Designing a nanobody against a YbaB/EbfC family protein

The target is a YbaB/EbfC family nucleoid-associated protein from Microbacterium. The site is a mostly helical surface that mixes charged side chains with nonpolar patches and includes a short loop.

Target sequence: MSGPGDSSGVPQPTRERLALREAQYAAARARGEEILAAQRAMDAARGTASSYLGEVTATVSARGLLTDLQITPRGAALGPRVLGRLVSTTIREALLDLEGNLIAAVDETGHSEASAALVAEVTGGLRGPLAALDDTDAARQQ

Starting nanobody: QVQLVETGGGLVQPGGSLRLSCTASGFTLSEYNLTWYRQAPGKQRELVAVIGGGNGRQNYTDSVRGRFTISRDNTKNMVYLQMNSLKPEDTAVYYCNVPSKNSWGQGTQVTVSS

Predicted starting complex, target first:
Amino acid sequence: MSGPGDSSGVPQPTRERLALREAQYAAARARGEEILAAQRAMDAARGTASSYLGEVTATVSARGLLTDLQITPRGAALGPRVLGRLVSTTIREALLDLEGNLIAAVDETGHSEASAALVAEVTGGLRGPLAALDDTDAARQQ
Amino acid sequence: QVQLVETGGGLVQPGGSLRLSCTASGFTLSEYNLTWYRQAPGKQRELVAVIGGGNGRQNYTDSVRGRFTISRDNTKNMVYLQMNSLKPEDTAVYYCNVPSKNSWGQGTQVTVSS
């Protein structure tokens, strides 16, 4: 199919459509790169928390798994009941820190119509662990 | 019985201010992350601001950064969203949410119109 064109043999409307298609591909590629950057940021997210005097420090992964737990000699000297409560509290705080970091990561990578839905999805997986730790803290305080 | 209630919405002229409040019964807000969302008619719900449980760390969506401030009053178990320099595009129903409890309020309407 051919039509009138310039000396290049490409009709003027065809050149405009090709330029538009190339712009659309570039935009799609840029959006894809932004999505991948958001996924990497969320996968790299960690939560961390320390007790008041640094007796316990906990680190959790992007999936909410405990990946590091450090207890100082001062922490160990608290005894098993007090230390156990402090560990549980510190892990809970690390999970809350992770949740906040996941929310921030979604917000920082751009806004889309799905921002609220994405935040709900990435934080929904943390509801179970946080609820379980709330129940454990209540039982131990009795 | 986890219950969140938003108040403070209303009609305001562009450039005006409103302060939204979120209060809870049944749990201590300072121990949880609290988010504000908004939803305009025909649009998806949008994150506005978050305040961190315990640490109080704050973050905001870009469209409100510098104009909105999230804060907490632990003695009253309340979280506030101070909205300054309001624009027509801020018109929406505003909700507070505690993600770890899957707890939402009923929403409060903010309308910015001349």

Numbering is sequential along each chain and follows no antibody scheme. All structures and binding outcomes here are computer predictions, not measurements. Each design makes replacements in the incumbent, the best binder so far, which is initially the starting nanobody.

The first design is N102F, in CDR3, the binder's third variable loop. The asparagine hydrogen-bonds to target R127 and rests against it. The replacement is computed to be strongly unfavorable. No reliable complex emerges, so new contacts cannot be read, but a phenyl ring cannot make the amide's hydrogen bond, which may be the cost.

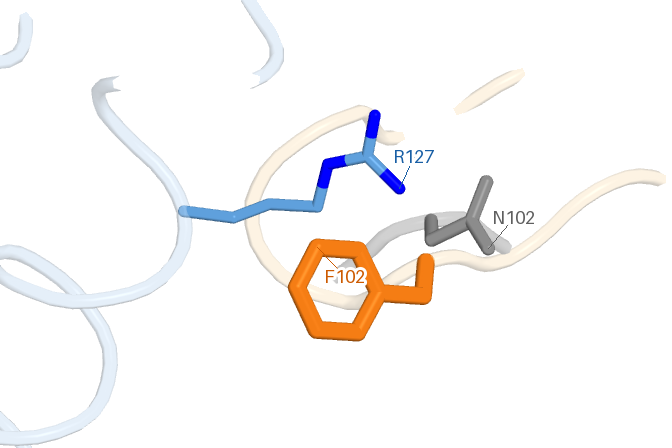
N102F is overlaid on the incumbent's pose near target R127, with the old side chain gray, the new one orange and the target blue. Each close-up shows one of several predicted models, with close polar atoms joined by dashes; the discussion ignores those that don't recur across predictions.

E31Y/R57T/S100M alters all three loops. Binder R57, in CDR2, forms a salt bridge with target D97, while E31 in CDR1 grazes target R92 and L96, and S100 in CDR3 grazes target E99, R127 and L130. The combination is computed to be unfavorable, and its placement is uncertain. Threonine gives up the charge that pairs with D97, though any of the three could be responsible.

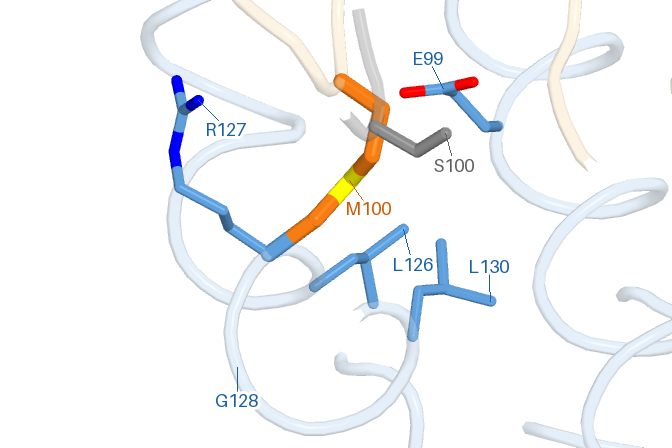
S100M is shown with target E99, R127 and L130.

T35L/N59S/S100G changes three residues in light contact: T35 in CDR1 with target I103, N59 in CDR2 with target A104 and D107, and S100 as before. The computed effect is strongly unfavorable. With no dependable structure, the effects of adding bulk at one position and removing it at two cannot be separated.

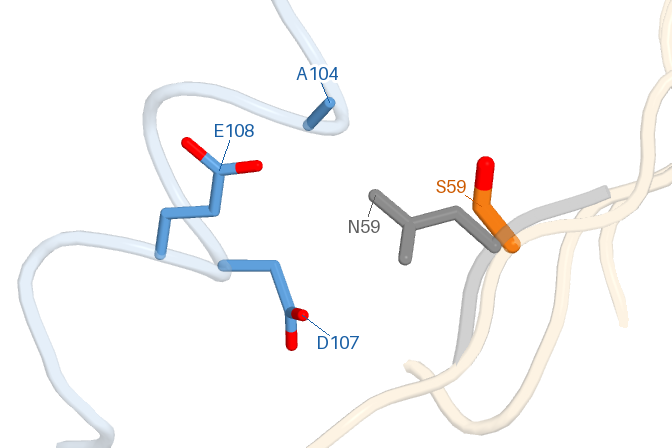
N59S is overlaid near target A104, D107 and E108.

In N33Q/S100G, the same serine replacement joins a change to CDR1's N33, which hydrogen-bonds to target E99 and the backbone of target L96. This pair is computed to be highly unfavorable and cannot be placed reliably. Glutamine's extra carbon may push the amide out of register, but S100G could also account for the result.

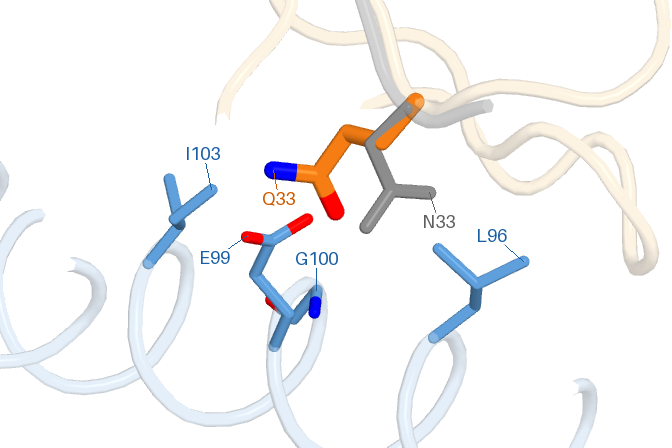
N33Q is overlaid near target L96, E99 and I103.

Y32I/R57M replaces the CDR1 tyrosine, which lies against target R92 and hydrogen-bonds to it and to target D134, along with the arginine that pairs with target D97. The prediction is strongly unfavorable, with no clear binding geometry. Both new side chains are nonpolar, plausibly a poor match for these charged partners.

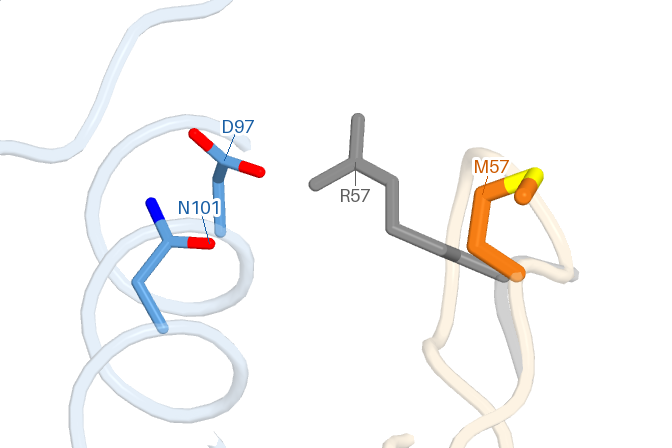
R57M is overlaid near target D97 and N101.

E31Y/N33Q/N102A changes the lightly contacting E31 and the two asparagines that bond to target L96, E99 and R127. It is computed to be very unfavorable, and its contacts are unresolved. Disturbed hydrogen bonding in two loops is a reasonable guess.

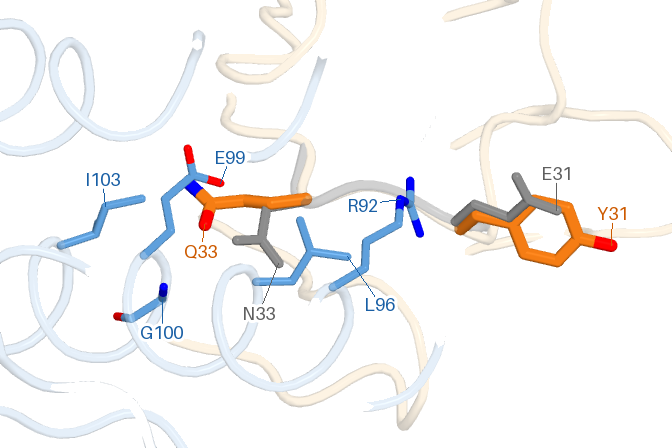
E31Y and N33Q are overlaid near target R92, L96 and E99.

N102Q lengthens the binder side chain that meets target R127 by one carbon. It is computed to be strongly unfavorable, leaving no trustworthy complex. Since the amide is retained, the position seems to depend on reach and shape as well as polarity, which also fits the phenylalanine result.

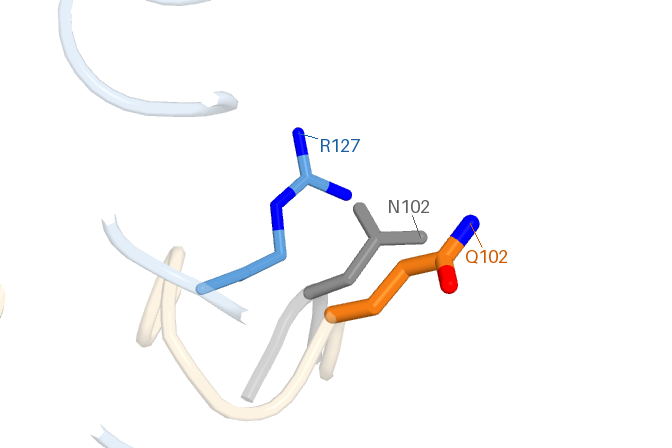
N102Q is overlaid near target R127.

N33G replaces only the asparagine that bonds to target L96 and E99. The computed outcome is strongly unfavorable, and the binder's position is uncertain. Glycine removes the bonding side chain and loosens the backbone, and either effect could unseat CDR1.

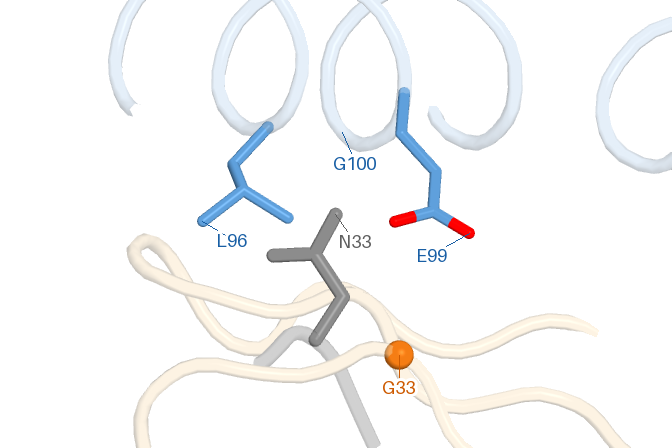
N33G is shown with target L96, E99 and G100.

S100G now appears alone, at the serine that skims target E99, R127 and L130. It is computed to be highly unfavorable, with no reliable structure. Such slight contacts do not explain the loss, although added flexibility in CDR3 might. This replacement could account for both earlier designs containing it, so they say little about its companions.

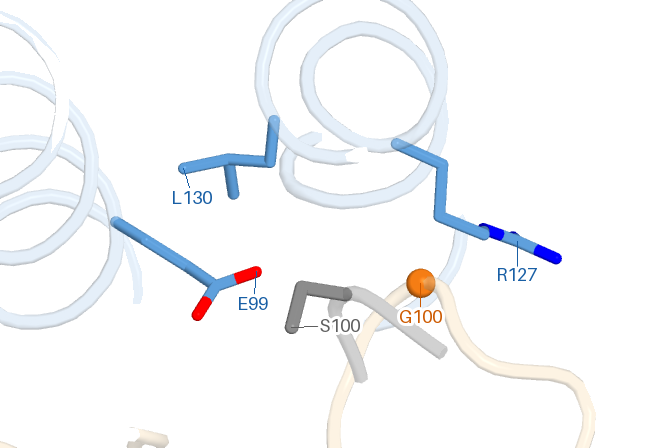
S100G is overlaid near target E99, R127 and L130.

Y32K/P99A changes the tyrosine at target R92 and D134, and the CDR3 proline that rests on target E99. Together they are computed to be strongly unfavorable. New contacts are unknown, but lysine may be repelled by R92, and alanine releases proline's constraint on the loop.

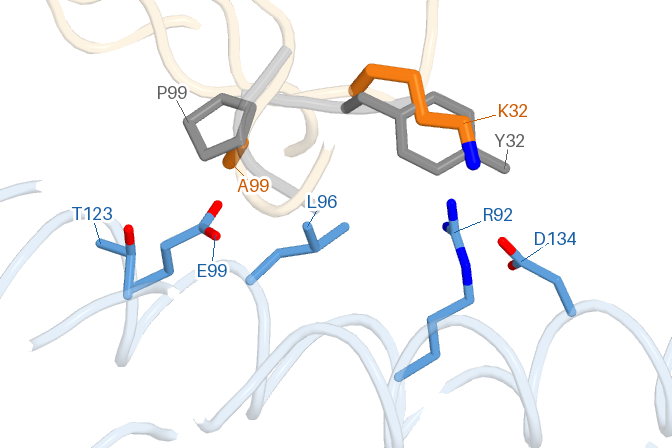
Y32K and P99A are overlaid near target R92, E99 and D134.

Y32V changes that tyrosine, the partner of target R92 and D134, by itself. The prediction is very unfavorable and offers no dependable pose. A short, nonpolar valine can make a polar contact with neither residue, which is a likely reason.

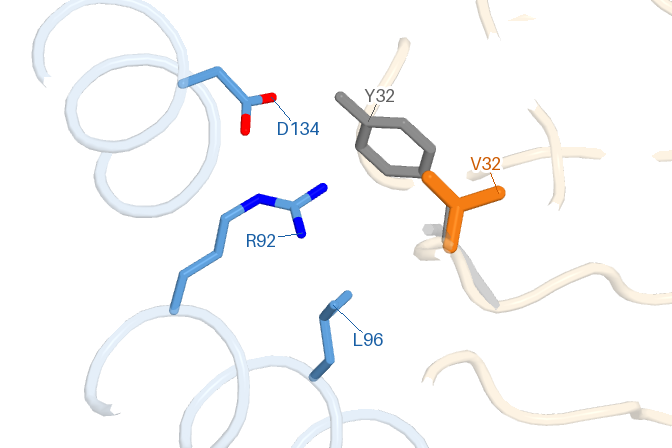
Y32V is overlaid near target R92, L96 and D134.

Y32K/N33S/N102H replaces three binder residues that between them hydrogen-bond to target R92, D134, L96, E99 and R127. It is computed to be unfavorable, with uncertain geometry. The penalty is smaller than for the single replacements at these positions, which the contacts do not explain. Effects of combined replacements need not add up.

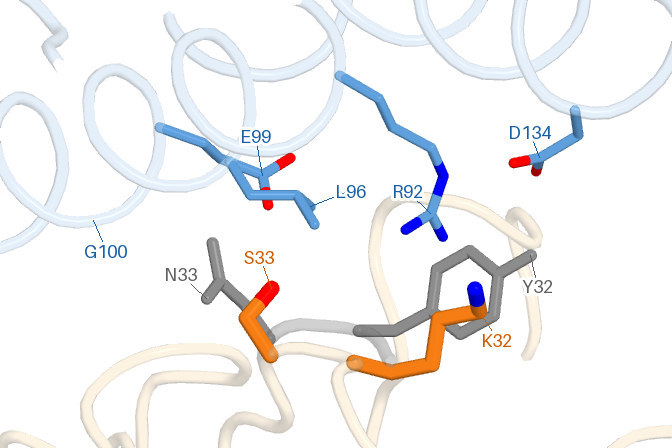
Y32K and N33S are overlaid near target R92, L96, E99 and D134.

N59W puts tryptophan where the CDR2 asparagine brushes target A104 and D107. The change is computed to be strongly unfavorable, and the starting nanobody remains the incumbent. No reliable complex is available, but the large ring may not fit against the helix.

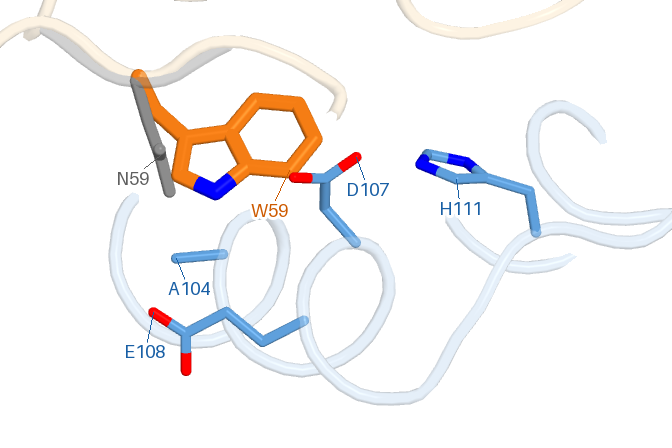
N59W is overlaid near target A104, D107, E108 and H111.

R57K exchanges the CDR2 arginine paired with target D97 for lysine. It is computed to be favorable and becomes the incumbent. Lysine keeps the salt bridge, which the threonine and methionine tried here could not form, while binder V50 loses its contact with target I103. Retaining the charge probably makes the swap tolerable, but the contacts do not explain the gain.

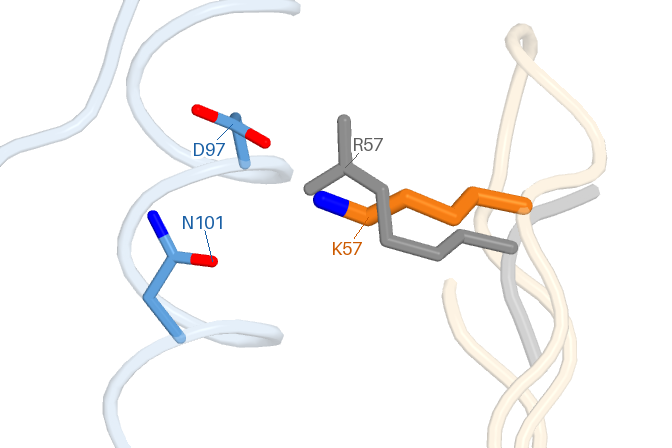
R57K is shown with target D97 and N101.

Y32D/G53A is made on this incumbent, where Y32 hydrogen-bonds to target D134 and G53, in CDR2, has no steady contact. The computed effect is favorable, and both replacements are carried forward. D32 forms a salt bridge with target R92, and the methyl group of A53 settles against target L96. Elsewhere, binder P99 regains contact with target E99, and two like-charge pairs draw close: binder E46 with target E113, and binder K101 with target R92. The new contacts presumably outweigh any repulsion, though neither replacement can be credited alone.

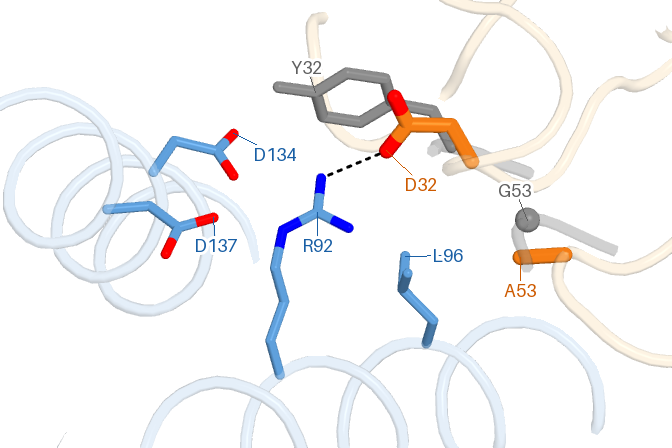
Y32D and G53A are shown with target R92, L96 and D134.

D32Y/G54F/K101L returns tyrosine in place of the aspartate paired with target R92. It also changes G54 in CDR2, which has no steady contact, and K101 in CDR3, which forms a salt bridge with target D134 while lying near R92. The design is computed to be favorable and takes over as incumbent. Y32 again hydrogen-bonds to D134, F54 lies against target E93 and L96, and L101 makes no lasting contact. Covering more nonpolar surface and relieving the repulsion at R92 may repay the two lost salt bridges, but the contributions are not isolated.

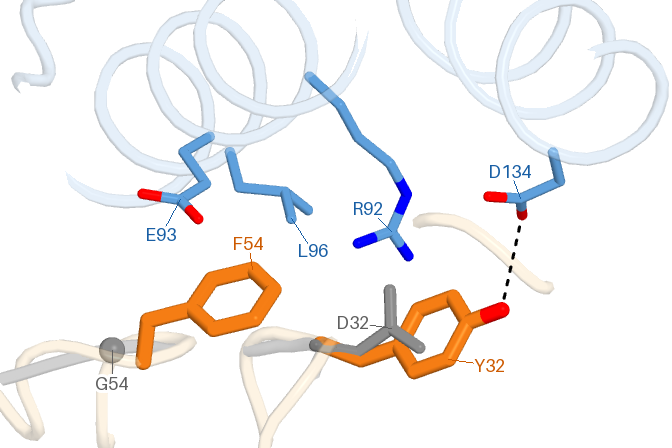
D32Y and G54F are shown with target R92, E93, L96 and D134.

The best design overall is therefore G53A/G54F/R57K/K101L. It is computed to be much more favorable than the start, and its interface is predicted with confidence.

Final nanobody: QVQLVETGGGLVQPGGSLRLSCTASGFTLSEYNLTWYRQAPGKQRELVAVIGAFNGKQNYTDSVRGRFTISRDNTKNMVYLQMNSLKPEDTAVYYCNVPSLNSWGQGTQVTVSS

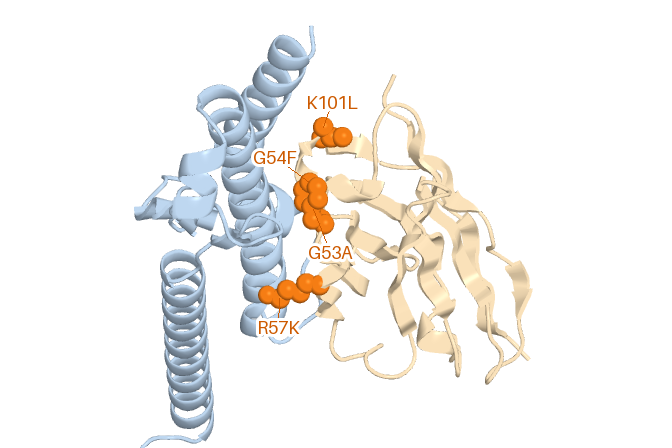
The final complex is shown with the target pale blue, the binder pale orange and the side chains that differ from the start as orange spheres.

Against this target, the predictions favor nonpolar cover for target L96 alongside closely fitted polar contacts. Binder A53 and F54 supply the cover, although each arrived with other replacements. Position 57 does best with lysine, which in the final model hydrogen-bonds to target N101 in place of its earlier pairing with D97. Position 32 appears to need a polar partner for target R92 or D134: tyrosine and aspartate both occur in favorable designs, whereas valine, isoleucine and lysine occur only in unfavorable ones.

The predictions also favor keeping binder N33 at target L96 and E99, and binder P99, S100 and N102 along target E99 and R127. The framework, never varied here, carries much of the remaining modelled interface. Binder Y37, R45 and W104 meet target A116, binder L47 joins CDR2's V50 on target I103, and binder R38 and T61 engage target E113 and D107, respectively. The replacements to avoid most clearly are valine at binder position 32, glycine at 33 or 100, tryptophan at 59, and phenylalanine or even the closely related glutamine at 102.